Side-chain replacements in a minibinder against UPF0434 protein GM160_07700

The target was the bacterial UPF0434 protein GM160_07700.

Target sequence: MDKKLLDILVCPVTKGPLIYDKSNDELISLSAHLAYPVRDGIPVMLEDEARRLEDEEYQAWRKKHPATTDTRGDAGA

Starting binder sequence: SSEEELKRAMKRILRVQMRQLRELIRELRRSGSSEMARKARLFREFVLANYRNMTNYLEKEGDEKAIEELKQIMKEQ

The predicted pose of the binder on its target:
Amino acid sequence: MDKKLLDILVCPVTKGPLIYDKSNDELISLSAHLAYPVRDGIPVMLEDEARRLEDEEYQAWRKKHPATTDTRGDAGA
Amino acid sequence: SSEEELKRAMKRILRVQMRQLRELIRELRRSGSSEMARKARLFREFVLANYRNMTNYLEKEGDEKAIEELKQIMKEQ
């Protein structure tokens, strides 16, 4: 996924940023706890088509993308 | 070029999102539910936000032709 395109797109539910998961071809919205599928290179940005993140999966993504206010490695623990 | 690929992706994504928005509006007209109205409103705001972000990027690049192409997609029914 082009990085500039990723910066343009926002979560349709929360308007929050998106993370591209190349392994599962999904756009992750941590703020919505959702994963939007990418089909044929096109994100399907519909809430009803999204997969809900499991708690462990959410925490793993959160640790990789900590909040900007975290001064010392607080990965949302 | 990678810029031309980005512009093609922008147009492709915007066309898909406009089609999905029209489908949501049709469903709202049939059901009239407040939940469907919320979903349609949020998705419309999302599509408009993507359109603005795309045109802002293209304005900085000075690509008036690409801007006009996106504008045409927004006008098509």
């Amino acid at each position: 996924m082009d990085k500039k395109l990723l910066d343009i797109l926002v979560c349709p539910v929360t308007k929050g940023p998106l993370i591209y998961d190349k392994s599962n071809d999904e756009l992750i919205s941590l703020s919505a706890h959702l994963a939007y599928p990418v089909r044929d290179g096109i994100p399907v940005m519909l809430e009803d088509e999204a997969r809900r993140l499991e708690d462990e999966e959410y925490q793993a993504w959160r640790k990789k993308h900590p909040a900007t206010t975290d001064t010392r490695g607080d990965a949302g623990a | 070029s990678s810029e031309e690929e980005l512009k093609r992706a922008m147009k492709r994504i915007l066309r898909v999102q406009m089609r999905q928005l029209r489908e949501l509006i049709r469903e709202l007209r049939r059901s009239g539910s407040s939940e469907m109205a919320r979903k349609a409103r949020l998705f419309r705001e999302f599509v408009l936000a993507n359109y603005r972000n795309m045109t802002n990027y293209l304005e900085k690049e000075g690509d008036e032709k690409a801007i006009e192409e996106l504008k045409q997609i927004m006008k098509e029914q």

All structures and binding outcomes described here were computed, and none was measured.

The first step, L6W+N53L, was far inferior to the starting sequence by the score. Binder Leu6, on helix 1, had rested against target Asp2, Lys4 and Leu5, while binder Asn53, on helix 2, touched target Ile8 and hydrogen-bonded to its backbone. The variant could not be placed reliably on the target. Tryptophan may have been too bulky, and a leucine side chain cannot make that hydrogen bond.

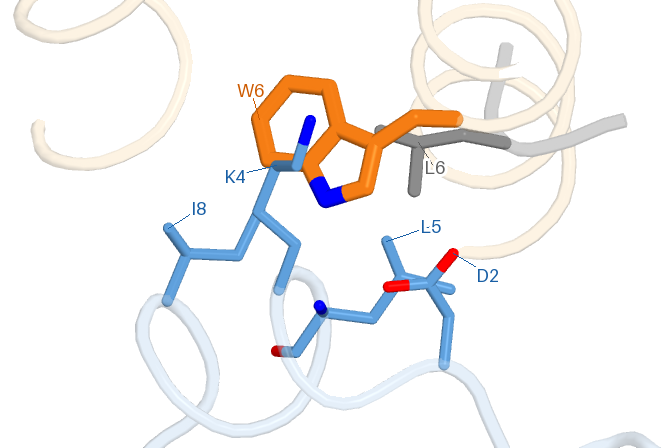
L6W near target Asp2, Lys4, Leu5 and Ile8, with the old side chain gray, the new one orange and target residues blue. Throughout, dashed lines are the polar contacts of just the one model drawn; the text goes by what most predictions agree on, which may be fewer bonds.

I13L+Q20E, both on helix 1, scored as inferior. Binder Leu13 kept isoleucine's contacts with target Leu5 and Pro43 and added Leu9, and binder Glu20 still lay against target Leu46. No lost contact explained the result, though a charge beside a hydrophobic residue may have been costly.

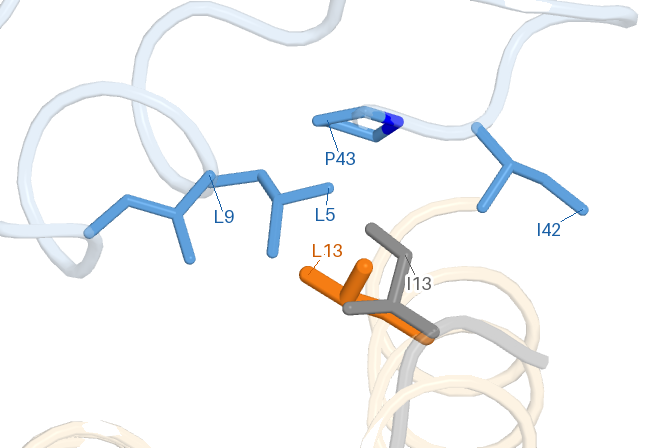
I13L with target Leu5, Leu9, Ile42 and Pro43.

With R38Y+N53V, the design was greatly inferior by the score, and its binding arrangement was uncertain. Tyrosine could not reproduce the salt bridge from binder Arg38 to target Glu47, nor valine the hydrogen bond from binder Asn53 to target Ile8. Either loss could have mattered.

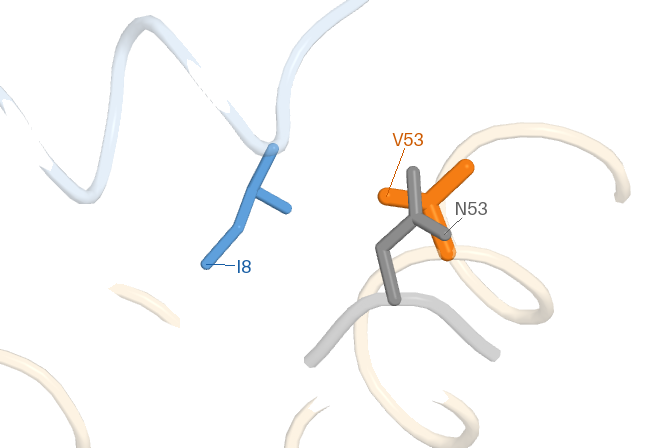
N53V beside target Ile8.

L6D+F43Y also scored as far inferior, with no dependable model of the complex. Aspartate put a negative charge where binder Leu6 had met the target's acidic Asp2 and hydrophobic Leu5, a plausible mismatch. Its effect could not be separated from that of adding a hydroxyl to binder Phe43, which had leaned on target Leu46.

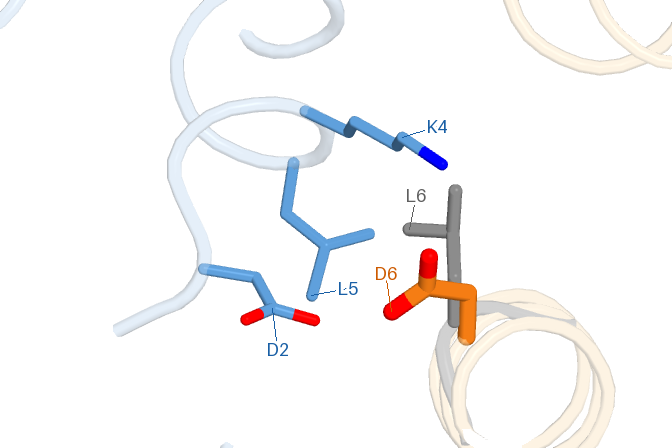
L6D with target Asp2, Lys4 and Leu5.

The score rated L42M+Y57D far inferior. Binder Leu42 had only grazed target Pro12, whereas binder Tyr57 had lain against target Lys4 and hydrogen-bonded to it. The new contacts could not be assigned, but aspartate may have been too short to replace the ring, despite a charge complementary to lysine.

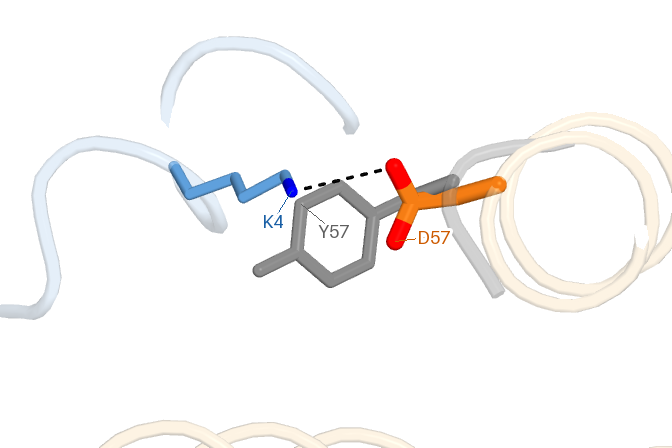
Y57D beside target Lys4.

L6I+Y57W produced an inferior score. Binder Ile6 retained target Asp2 and Lys4 but lost Leu5. Binder Trp57 touched target Lys4 and Ile8 without tyrosine's hydrogen bond, and binder Asn50 gained a contact with target Leu9. The added packing apparently did not offset the losses, and the starting design remained the parent sequence.

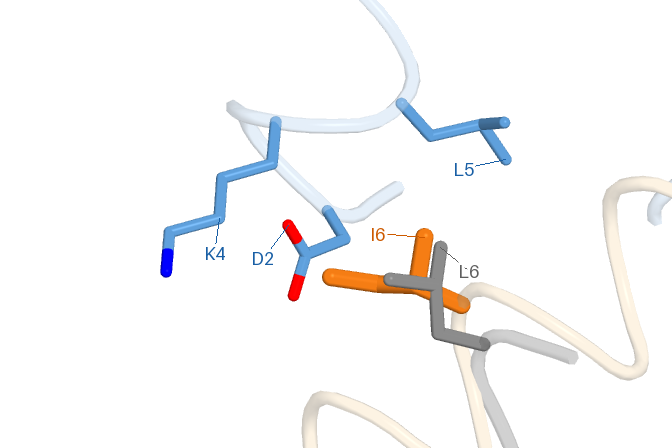
L6I with target Asp2, Lys4 and Leu5.

L42N+F43H was superior by the score and became the parent sequence. On helix 2, binder Asn42 gave up leucine's faint contact with target Pro12, and binder His43 only brushed target Met45 and Leu46, where phenylalanine had packed against Leu46. Elsewhere, binder Asn50 gained contact with target Leu9, while binder Glu45 lost its salt bridge to target Lys15. These contacts did not clearly explain the gain. Polar side chains may have suited this edge of the interface, but neither replacement was tested alone.

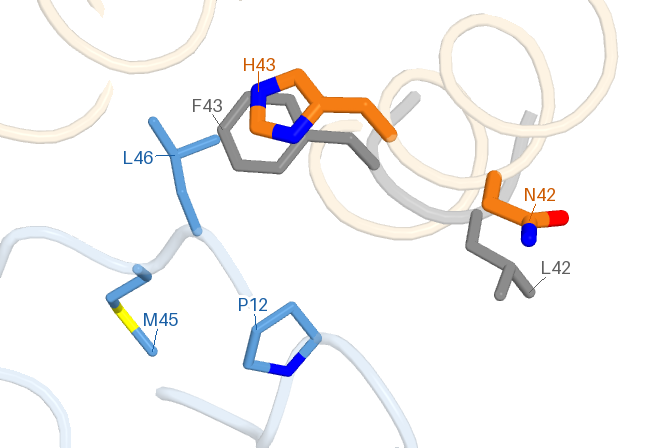
L42N+F43H with target Pro12, Met45 and Leu46.

Against the new parent sequence, H43Y+F46V was far inferior by the score. Binder Phe46 had covered target Val10, Cys11, Pro12 and Met45, but valine reached only Pro12. Binder Tyr43 packed against target Leu46, yet binder Ile13 lost target Leu9, and binder Asn50 lost a hydrogen bond to the backbone of target Val10. Valine probably left its patch underfilled, which could have loosened neighboring contacts.

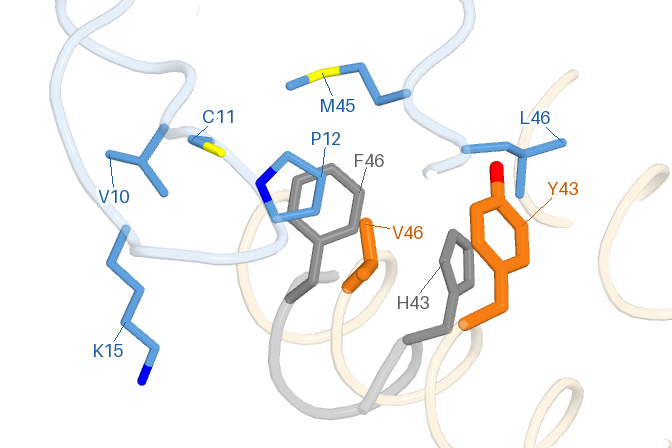
H43Y+F46V with target Val10, Cys11, Pro12, Lys15, Met45 and Leu46.

The next step, L6M+R12F, scored as inferior. Binder Met6 touched target Asp2 and Lys4, where leucine in the parent sequence touched Lys4 and Leu5. Binder Phe12 stayed against target Ile42 but could not donate arginine's hydrogen bond to the backbone of target Asp40. Both losses may have contributed.

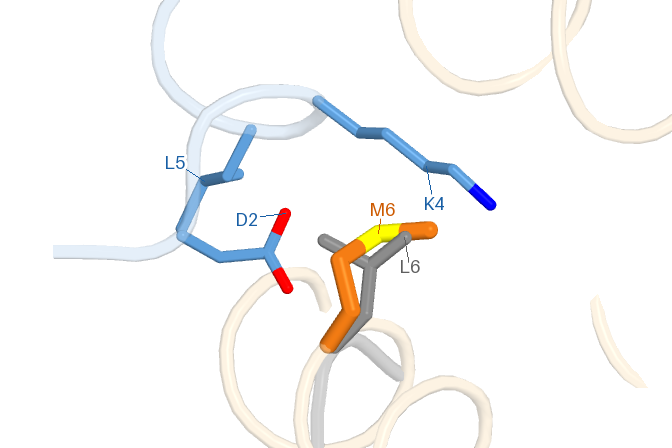
L6M with target Asp2, Lys4 and Leu5.

K39I+E76Q was likewise inferior by the score. Binder Lys39 had formed a salt bridge with target Asp48, which isoleucine scarcely reached. Binder position 76, in a loop, had no lasting target contact before or after, so the lost charge pair seemed the likelier cause, though it was not isolated.

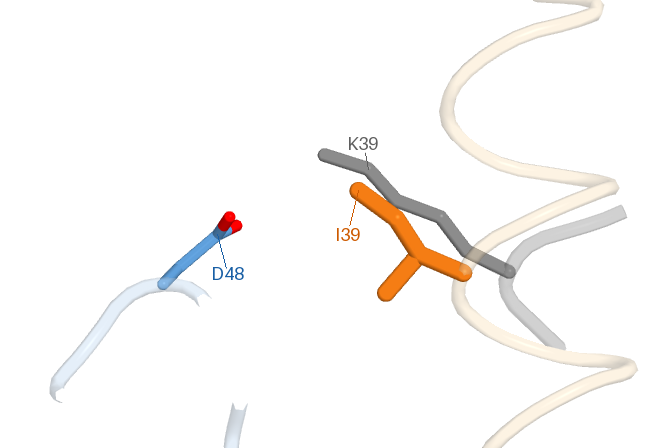
K39I beside target Asp48.

For L6G+Y57I, the score was greatly inferior, and no trustworthy placement emerged. Glycine removed the binder side chain that had met target Lys4 and Leu5, while isoleucine replaced the ring that had met target Lys4 and Ile8. Together they may have undone both binder helices' hold on this target helix.

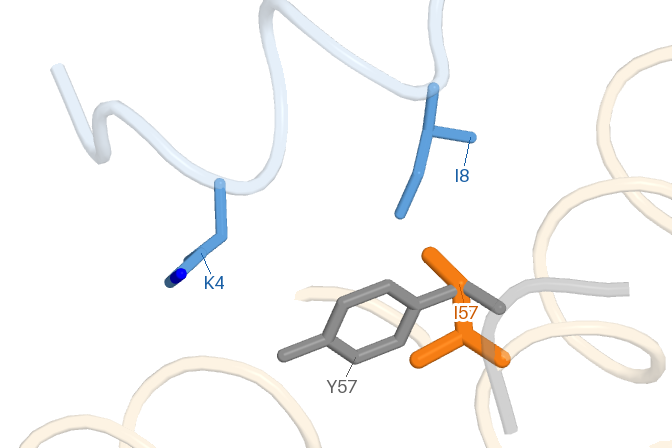
Y57I with target Lys4 and Ile8.

L6S+F46R came out far inferior by the score, again without a reliable complex. Serine offered little to replace binder Leu6 against target Lys4 and Leu5. Arginine brought a charge to the position facing target Val10, Cys11, Pro12 and Met45, a nonpolar patch that probably accommodated it poorly.

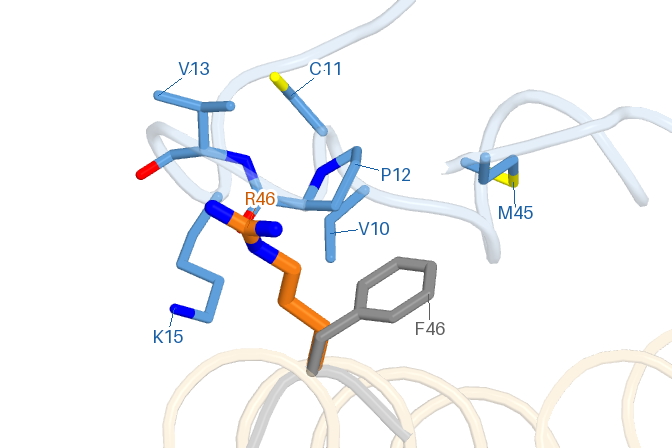
F46R laid onto the earlier design's pose, with target Val10, Cys11, Pro12, Val13, Lys15 and Met45.

E45R+Y57E scored as far inferior to the parent sequence. Binder Glu57 kept the contacts with target Lys4 and Ile8 and even formed a salt bridge with Lys4, so contacts alone did not explain the drop. Binder Arg45, like the glutamate before it, only skimmed target Lys15. Repulsion from that lysine and loss of the tyrosine ring were both possible causes.

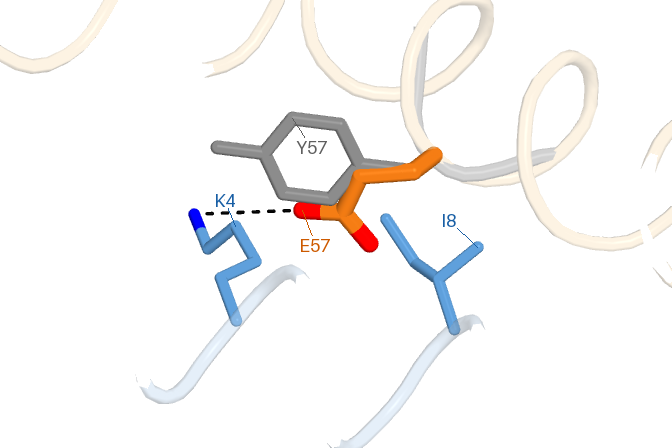
Y57E with target Lys4 and Ile8.

I13L+Q17L proved greatly inferior by the score, and its position on the target was unresolved. Binder Ile13 had nestled against target Leu5, Leu9 and Pro43, while binder Gln17 had made only glancing contact with target Met45. Both pairs containing I13L had lost ground, suggesting that isoleucine's shape mattered, although the partner replacements could have been responsible.

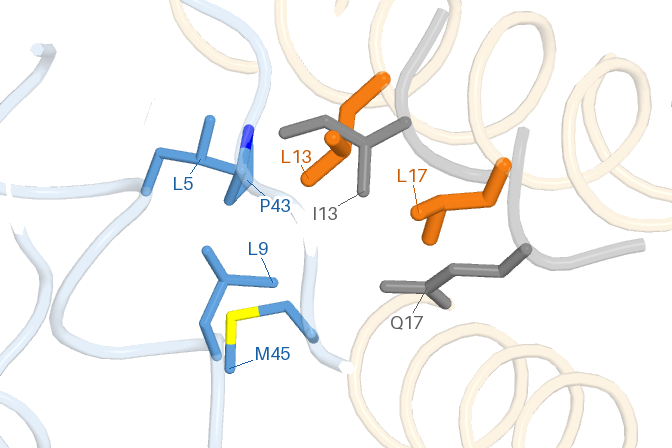
I13L+Q17L with target Leu5, Leu9, Pro43 and Met45.

The score judged V16S+E45R inferior. Binder Val16 had packed against target Ile42, which the smaller, polar serine hardly touched. Binder position 45 again stayed at the fringe of target Lys15. Reduced hydrophobic contact, neighboring positive charges or both could have accounted for the decline.

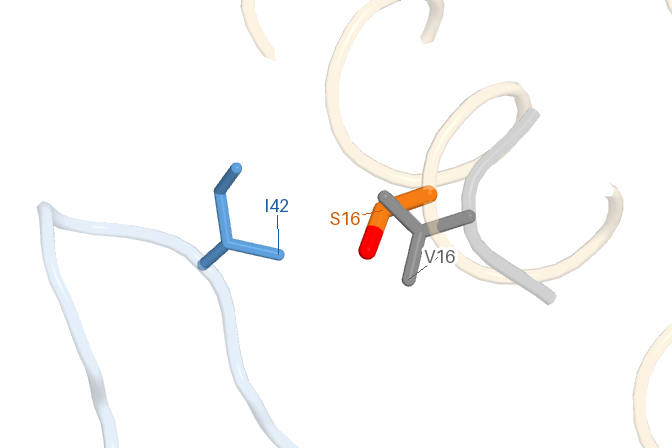
V16S beside target Ile42.

E35R+F46M was far superior by the score and was carried forward. Binder Met46 kept target Val10, Pro12 and Met45, though not Cys11, and binder position 35 had no persistent target contact in either form. Binder Glu45 packed against target Lys15 and regained their salt bridge, while binder Tyr57 lost target Ile8. Long, flexible and nonpolar, methionine may have fitted this patch better than rigid phenylalanine, short valine or charged arginine. An indirect contribution from E35R could not be excluded.

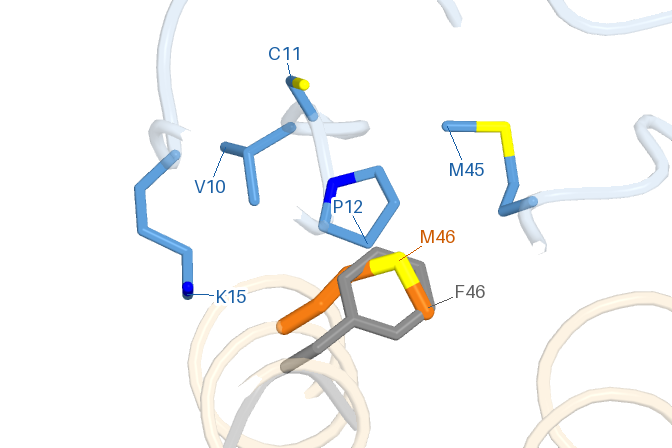
F46M with target Val10, Cys11, Pro12, Lys15 and Met45.

The best design overall carried E35R+L42N+F43H+F46M. It was far superior to the start by the score, and its interface was predicted with confidence.

Final binder sequence: SSEEELKRAMKRILRVQMRQLRELIRELRRSGSSRMARKARNHREMVLANYRNMTNYLEKEGDEKAIEELKQIMKEQ

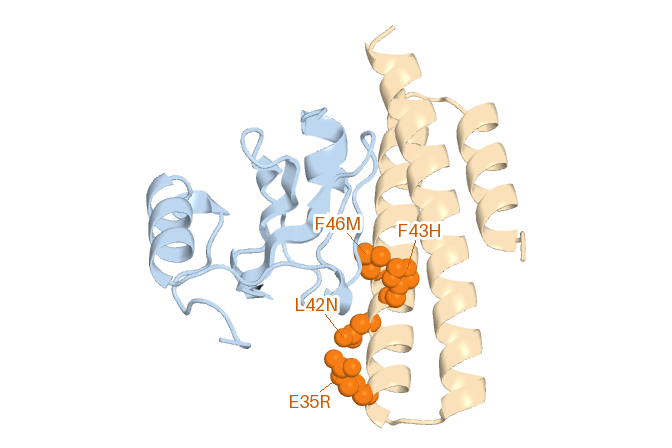
The whole final complex, with the target pale blue, the binder pale orange and side chains that differ from the start as orange spheres.

The predictions favored a hydrophobic binding face supported by specific polar contacts, although the paired replacements left each individual preference tentative. On binder helix 1, that meant Leu6 against target Asp2, Lys4 and Leu5, Ile13 against target Leu5, Leu9 and Pro43, and Val16 against target Ile42. Binder Arg12 supplied a hydrogen bond to the backbone of target Asp40, and the binder's neutral Gln20 lay beside target Leu46.

On helix 2, the predictions favored a long nonpolar side chain at binder position 46, with methionine covering target Val10, Pro12 and Met45 in the best design. Binder Asn50 and Asn53 hydrogen-bonded to the target backbone at Val10 and Ile8, binder Met54 covered target Ile8, and binder Tyr57 offered target Lys4 both a ring and a hydrogen bond. Binder Lys39 and Glu45 complemented the charges of target Asp48 and Lys15, while binder positions 42 and 43 accepted polar residues. The predictions disfavored every pair that replaced binder Leu6, Asn53 or Tyr57, put a short or charged residue at 46, removed the positive charge at 39 or introduced one at 45.